Substitutions in a nanobody against an NlpC/P60 family protein

The chemical problem at this site was to fit a nanobody against a surface where aliphatic and aromatic side chains lie beside polar groups, which are costly to bury without a partner. The target was an NlpC/P60 family protein from Lachnospiraceae, possibly a single domain of it. All structures and binding outcomes here were computed, and none was checked by experiment.

Target sequence: MQFVGNPYVYGGTSLTNGADCSGFVMSVYKNFGVSLPHSSSADRNVGTDVGGLENAQPGDIVCYTGHVGIYIGDGQIVHASTASTGIKISEADYRTPVAVRRVLP

Starting nanobody: QVQLQESGGGLVQAGGSLRLSCAASGRILIILISGWFRQAPGKEREFVATIMGFGGRQYYTDSVKGRFTISRDNAKNTVYLQMNSLKPDDTAVYYCAALALSLSTGGRLLLEIYWGQGTQVTVSS

Folding the sequences together gives this model.
């Protein structure tokens, strides 16, 4: 039975709860049995910065201050907008991204 | 309702090859990540390989690098695991999994990890 209306997306990680981009990426890959290295310095980021939304491809992580989304193409992201509203599709530039990251080498 | 169906398992002698397939069906909008996992008797399920839904970037656990190749056919919505140079230690039930954005029967967006039922791979010495 699938979760309907649940603000947690999967694996106990929330897209809305202020996890930095590295924490979200590590949690996604942990659900797929992969532990990615995470620097304690917080200056290291997982994946490659692709230089902005114009270079985004589906699957890239769009990072905002205090929030993340998954790029799904056509200028759009999927994300959990609030705990009560659940999963939503929004324009990727509804806020100014701080980074766009492609997480597989 | 998204469903994943594995096929292609079986019995093979050491050094042989098998190709596993994982077909996805249902009201799928986008598959973000696909992967293969395996579980041998008495062991925990372990990660084998991952492929991004777009771009095709791949990741493998160390014990299968150079022997296994994950790939994707977008036209068939199918992910493959080509397993070469098989060893008895590769004996396991192999599961495919996908993180997918889909629609429920009520039209609500779902972002979930879906699992197949598994296919047995047995490598005899």
């Amino acid at each position: 039975m699938q979760f309907v209306g649940n603000p947690y997306v999967y694996g106990g990680t929330s897209l809305t709860n202020g996890a930095d981009c590295s924490g979200f990426v590590m949690s996604v890959y942990k659900n797929f049995g992969v532990s990615l290295p995470h620097s304690s310095s917080a200056d290291r980021n997982v994946g490659t910065d692709v230089g902005g939304l114009e270079n985004a491809q589906p699957g890239d992580i769009v990072c905002y201050t205090g929030h993340v989304g998954i790029y799904i193409g056509d200028g759009q992201i999927v994300h959990a907008s609030t705990a009560s509203t659940g999963i939503k599709i929004s324009e990727a530039d509804y806020r100014t991204p701080v980074a766009v990251r492609r997480v597989l080498p | 309702q998204v469903q994943l169906q594995e096929s292609g398992g079986g019995l093979v002698q050491a050094g042989g090859s098998l190709r596993l397939s994982c077909a996805a069906s249902g009201r799928i909008l986008i598959i973000l990540i696909s992967g293969w996992f395996r579980q041998a008797p008495g062991k925990e399920r372990e990660f084998v390989a991952t492929i991004m839904g777009f771009g095709g970037r791949q990741y493998y656990t160390d014990s299968v690098k150079g022997r296994f190749t994950i790939s994707r056919d977008n036209a068939k919505n199918t992910v493959y695991l080509q397993m070469n140079s098989l060893k008895p230690d590769d004996t396991a039930v192999y599961y495919c999994a996908a993180l997918a954005l889909s629609l429920s029967t009520g039209g609500r967006l779902l972002l979930e990890i879906y699992w197949g039922q598994g296919t047995q791979v047995t490598v005899s010495s």

Residues are numbered sequentially along each chain, not by an antibody scheme. Every substitution was in the binder, and each mutant was built on and compared with the best design so far.

E112L+Y114F changed two CDR3 residues that had no steady contact with the target. The mutant was predicted to be affinity-lowering and was dropped. It could not be placed on the target with confidence, so there were no contacts to explain the loss.

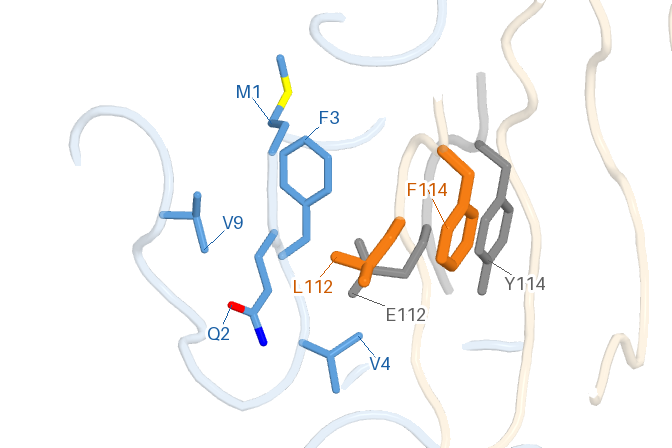
E112L+Y114F near target M1, Q2, F3 and V4, with old side chains in gray, new ones in orange and target residues in blue. Throughout, dashed lines are the polar contacts of just the one model drawn; the discussion ignores those that don't recur across predictions.

I30Y+L110M replaced a CDR1 isoleucine that rested on target I72 and a CDR3 leucine with no steady partner. The computed verdict was neutral for binding, and the pair was not kept. Binder Y30 still lay against target I72 and added a hydrogen bond to its backbone, while binder M110 found no partner. The new bond may only have repaid the cost of removing water from the hydroxyl.

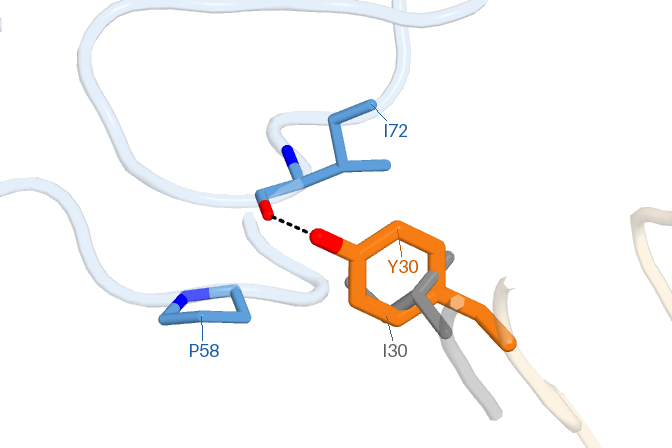
I30Y beside target P58 and I72.

L29R+F54A altered a CDR1 leucine without a steady contact and a CDR2 phenylalanine that leaned on target P58. The mutant likely ranked above the best design so far as a binder, and replaced it. Binder R29 only grazed target I89, and binder A54 had no steady contact. The pose shifted, however, bringing binder L32 onto target I72, binder I33 onto target Y29 and binder T50 into a hydrogen bond with the backbone of target F32. This reseating may explain the gain, though neither substitution was tested alone.

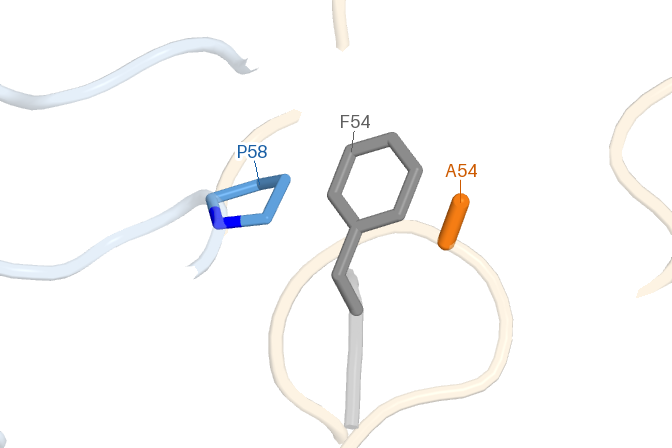
F54A beside target P58.

R57G removed a CDR2 arginine that hydrogen-bonded to target Q57, formed a salt bridge with target D60 and lay against target R102, L104 and P105. Predicted affinity improved, and the glycine was carried forward. The pose moved again, and binder G57 made a backbone-to-backbone hydrogen bond with target L104. The arginine had sat close to the like charge of target R102, so relief of that repulsion and a closer backbone approach probably outweighed the lost salt bridge.

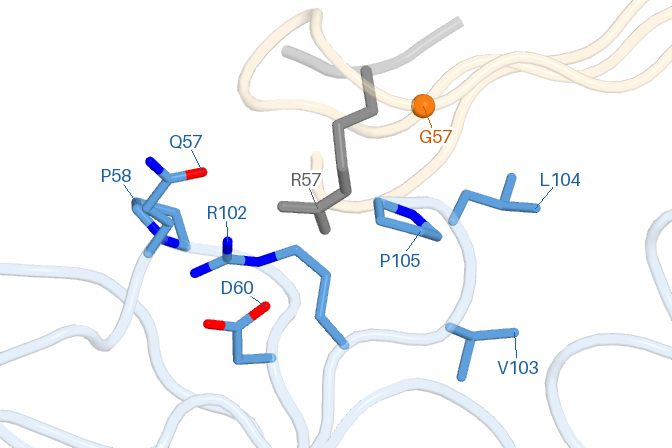
R57G among target Q57, D60, R102, L104 and P105.

L32K+T50A+M52L changed a CDR1 leucine on target I70 and I72, the CDR2 threonine bonded to the backbone of target F32, and a CDR2 methionine on target Y29, G59 and L104. The modelled hold on the target loosened sharply, and the mutant was discarded. No reliable pose emerged. A lysine facing two isoleucines was a plausible cause, but so was the loss of the threonine hydroxyl, and the three effects could not be separated.

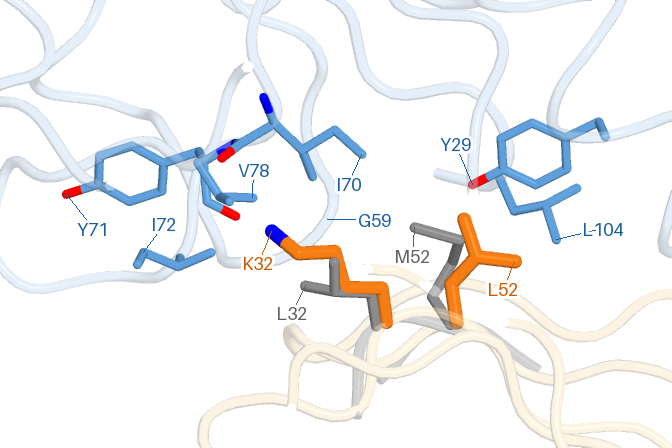
L32K and M52L laid onto the earlier design's pose, near target Y29, G59, I70, I72 and L104.

R29T shortened the CDR1 arginine, which by then hydrogen-bonded to target Q76. Predicted affinity was lost as a result, so the arginine stayed. Binder T29 made no steady contact, probably because it was too short to reach the polar partner.

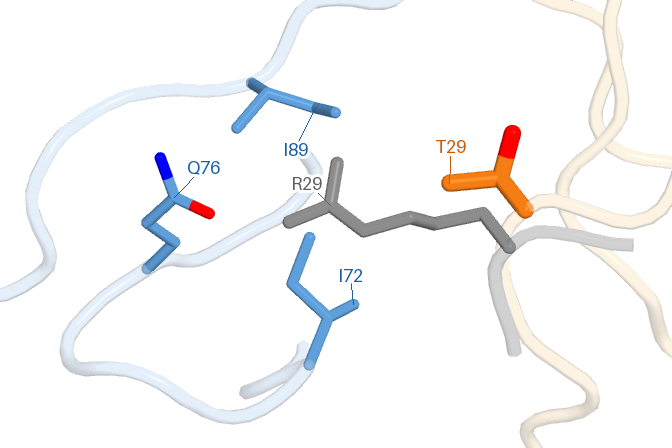
R29T near target I72, Q76 and I89.

L32I exchanged the CDR1 leucine on target I70 and I72 for its isomer. This was predicted to be affinity-enhancing and gave the new best design so far. Binder I32 sat on target P58 and I72 in a shifted pose, and binder R29 traded target Q76 for a salt bridge with target D74. Branching closer to the backbone apparently kept the position hydrophobic while seating the loop more favorably.

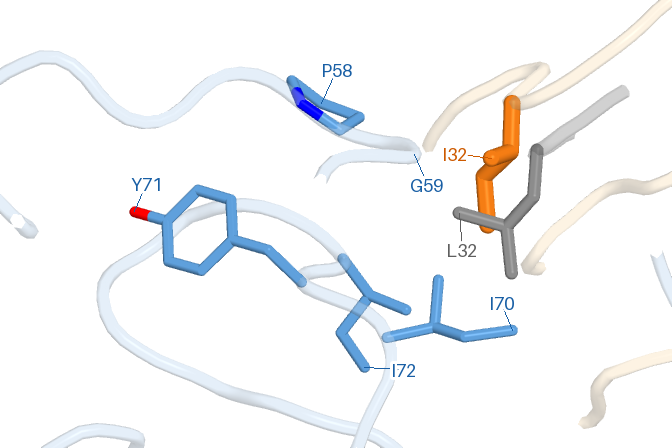
L32I near target P58, I70 and I72.

A54P+G55D changed neighboring CDR2 residues that both met target Q57, the alanine by packing and the glycine by a backbone hydrogen bond. The pair was computed to be strongly destabilizing for binding and was dropped. Binder P54 still touched target Q57, but binder D55 lacked the hydrogen bond and only brushed target R102. Both substitutions restrict the backbone, which may have cost the loop a useful conformation.

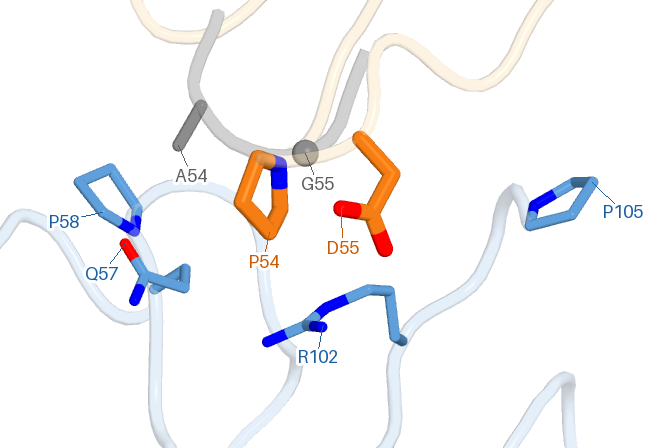
A54P+G55D near target Q57, P58 and R102.

I30P replaced the CDR1 isoleucine, which now rested on target P58. The mutant likely ranked below the best design so far as a binder and was set aside. Binder P30 made only glancing contact with target I72. Since tyrosine had been tolerated here, proline probably offered too little reach or constrained the loop.

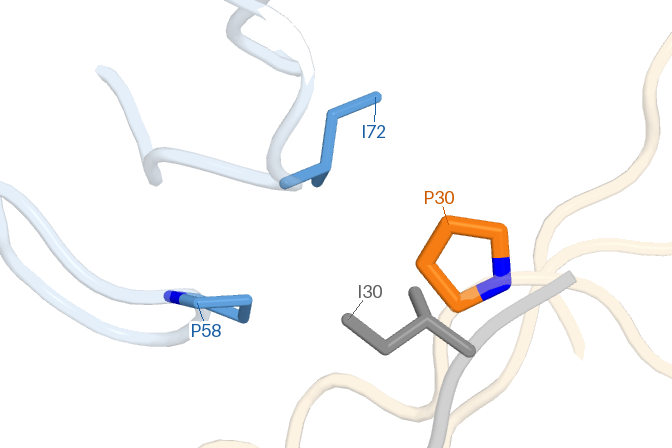
I30P beside target P58 and I72.

T50I replaced the CDR2 threonine that lay against target F32 and hydrogen-bonded to its backbone. Predicted affinity declined steeply, and the threonine was retained. Binder I50 touched target F32, V34 and L104 but could not make the bond. The pose shifted, taking binder I30 and I32 off target P58 and breaking the salt bridge of binder R29. Added hydrophobic contact was apparently a poor exchange for a small, well-placed hydroxyl.

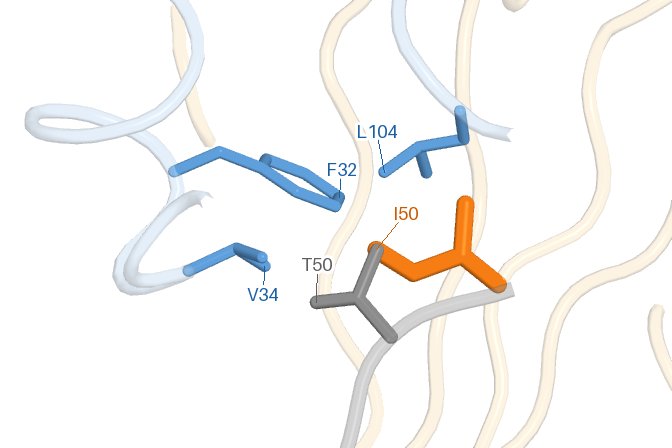
T50I among target F32, V34 and L104.

R29F+I113Q changed the arginine paired with target D74 and a CDR3 isoleucine that covered target F3, N31 and F32. The computed hold on the target loosened, and neither was kept. In the shifted pose, binder F29 had no steady partner and binder Q113 touched only target F32. Either the missing charge or a polar amide beside aromatic rings could have been responsible.

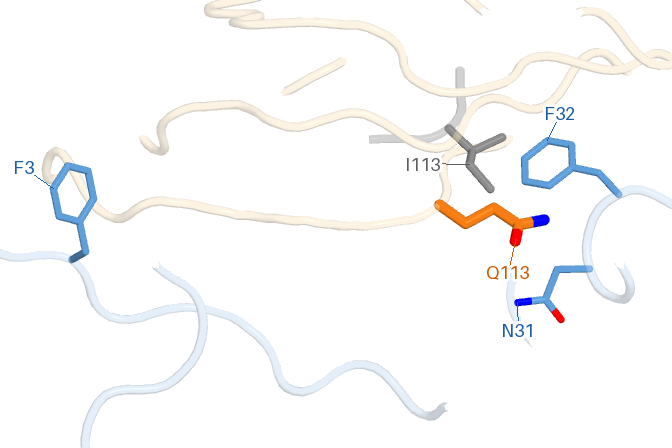
I113Q near target F3, N31 and F32.

G53M+L110T changed a CDR2 glycine with no steady contact and a CDR3 leucine that now lay on target Q2. Affinity was gained in the prediction, and both were carried forward. Binder M53 had no steady partner and binder T110 stayed on target Q2, so the contacts did not explain the gain.

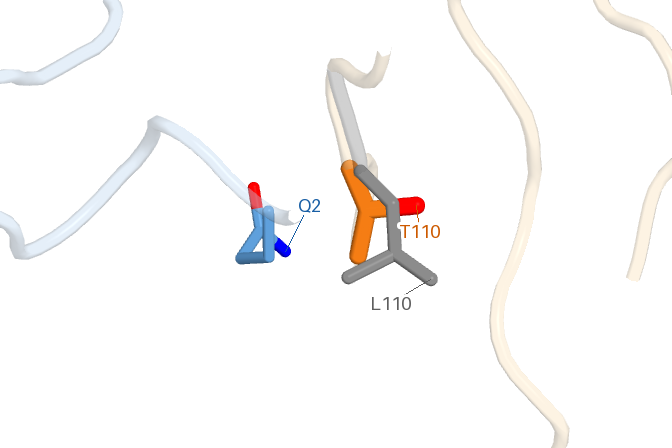
L110T beside target Q2.

R29Y replaced the arginine that formed the salt bridge with target D74. It was predicted to be strongly affinity-lowering and was rejected. Binder Y29 settled on target I89, while binder I32 left target P58 and I72. Together with the threonine and phenylalanine mutants, this suggested that a long, positively charged side chain helped to position CDR1.

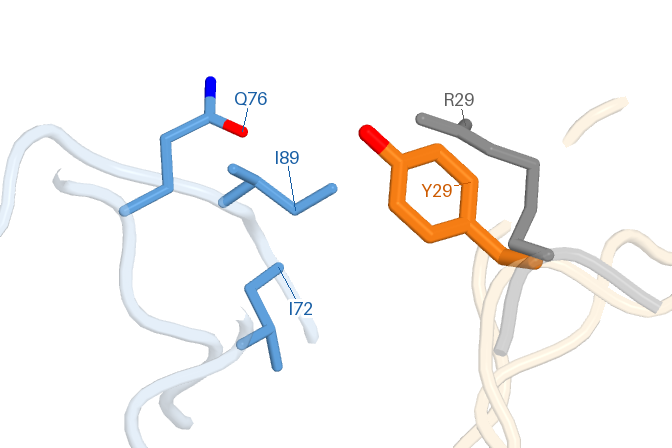
R29Y near target I72, Q76 and I89, with the old binder laid onto the new pose.

G57W+Y59V+L109G changed a CDR2 glycine that skimmed target L104 and P105, a CDR2 tyrosine spread over target G33, V34 and L104, and a CDR3 leucine lightly touching target I89. The computed verdict was strongly destabilizing for binding, and the mutant was dropped. Binder W57 lay on target L104 and P105, and binder G109 made a backbone hydrogen bond with target I87, but binder V59 hardly reached target G33. Losing the tyrosine's coverage or restoring bulk at binder position 57 may have outweighed the new contacts.

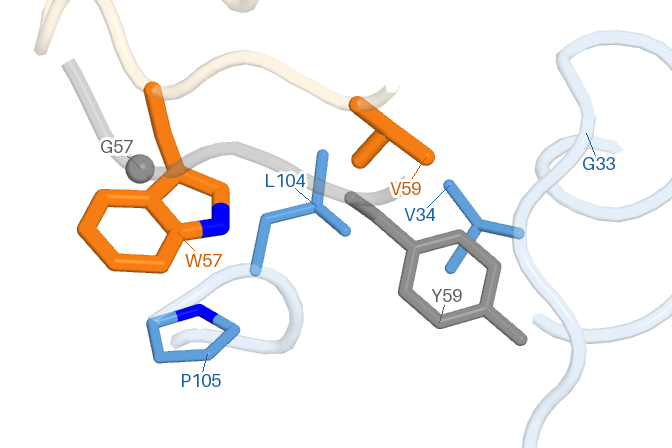
Y59V and G57W near target G33, V34, L104 and P105.

L99T replaced a CDR3 leucine that packed against target F3 and F32. The mutant likely ranked far below the best design so far as a binder, and the leucine stayed. Binder T99 only grazed target V28 and F32, and binder I32 again left target P58 and I72. A shorter, polar side chain probably underfilled the space beside the two rings.

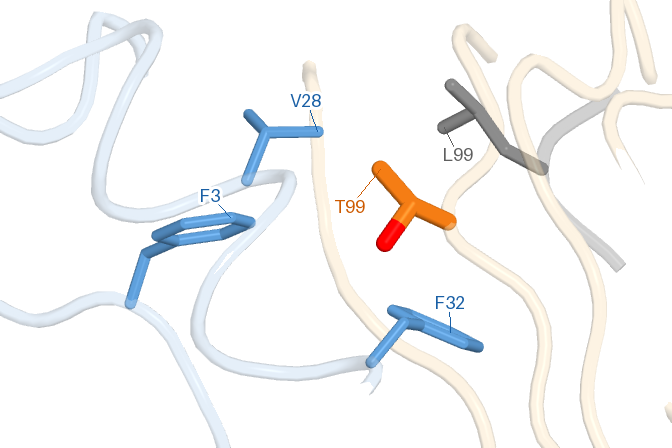
L99T among target F3, V28 and F32.

T110Q lengthened the CDR3 residue resting on target Q2. Predicted affinity held steady, and the substitution was not adopted. Binder Q110 kept the same partner and formed no hydrogen bond, which may be why it made little difference.

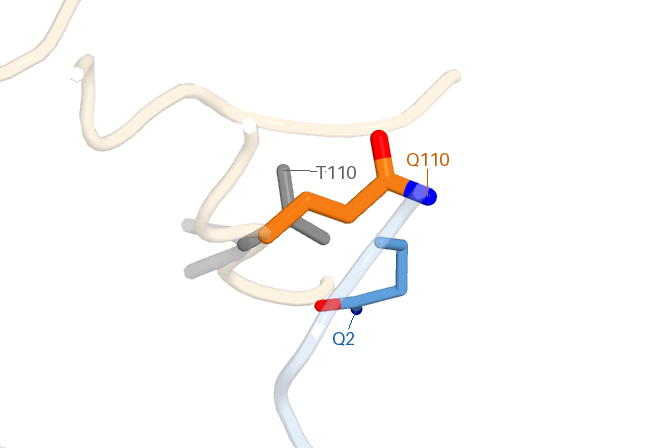
T110Q beside target Q2.

I33M+T110Q+E112G changed a CDR1 isoleucine on target Y29 and F32, the threonine on target Q2, and a CDR3 glutamate that touched target M1 and Q2 and hydrogen-bonded to the M1 backbone. The modelled hold on the target tightened, and all three were kept. Binder M33 retained both aromatic partners, and binder G112 made only light contact. Binder Q110 now hydrogen-bonded to the backbone of target V4, and binder I113 gained a backbone bond with target M1. As T110Q alone had been neutral, the gain probably needed at least one companion, perhaps the glycine letting CDR3 settle along the start of the target chain.

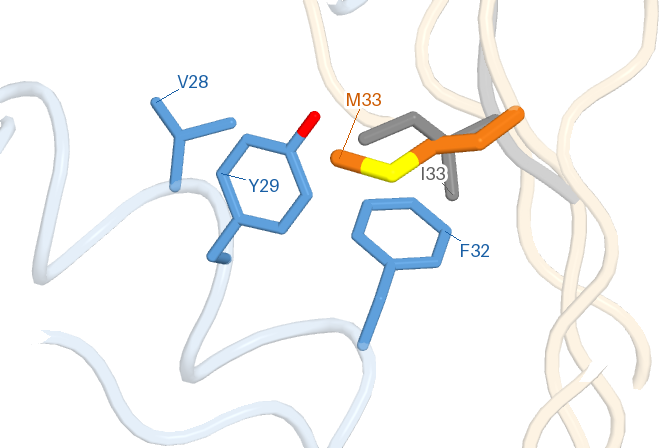
I33M near target V28, Y29 and F32.

That mutant was the best design overall, with a confidently modelled interface and predicted binding far better than that of the starting nanobody. It carried L29R+L32I+I33M+G53M+F54A+R57G+L110Q+E112G.

Final nanobody: QVQLQESGGGLVQAGGSLRLSCAASGRIRIIIMSGWFRQAPGKEREFVATIMMAGGGQYYTDSVKGRFTISRDNAKNTVYLQMNSLKPDDTAVYYCAALALSLSTGGRLQLGIYWGQGTQVTVSS

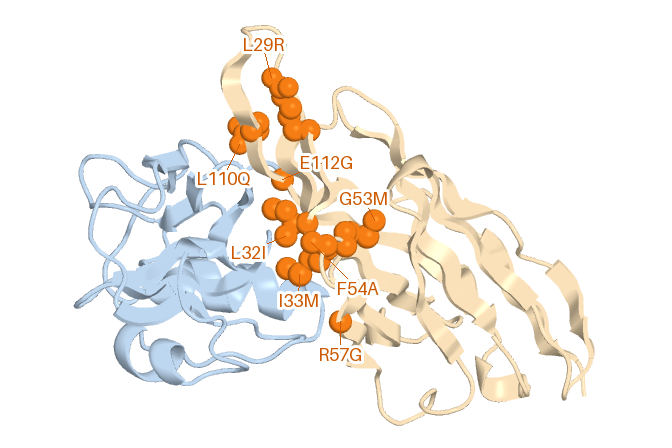
The final complex, with the target in pale blue, the binder in pale orange and side chains that differ from the start as orange spheres.

The predictions favored a hydrophobic enclosure around target F32, made by binder M33, F37, F47, L99 and I113, with the small hydroxyl of binder T50 bonding to the F32 backbone. They favored isoleucine at binder position 32 on target P58 and I72, next to an isoleucine or similarly substantial residue at 30. Binder M52 and Y59 covered target L104, although neither was varied alone. Polar contacts ran along the start of the target chain, where binder L111 and I113 paired with the backbone and binder Q110 and Y114 added hydrogen bonds. Arginine was preferred at binder position 29, even though its salt bridge was not a steady contact in the final model, and glycine at 57, near target R102.

The predictions argued against an uncharged residue at binder position 29, proline at 30, isoleucine at 50 and a short polar residue at 99. With less certainty, because they came in combinations, they also disfavored lysine at 32, a stiffened loop at 54 and 55, tryptophan at 57, valine at 59 and glutamine at 113.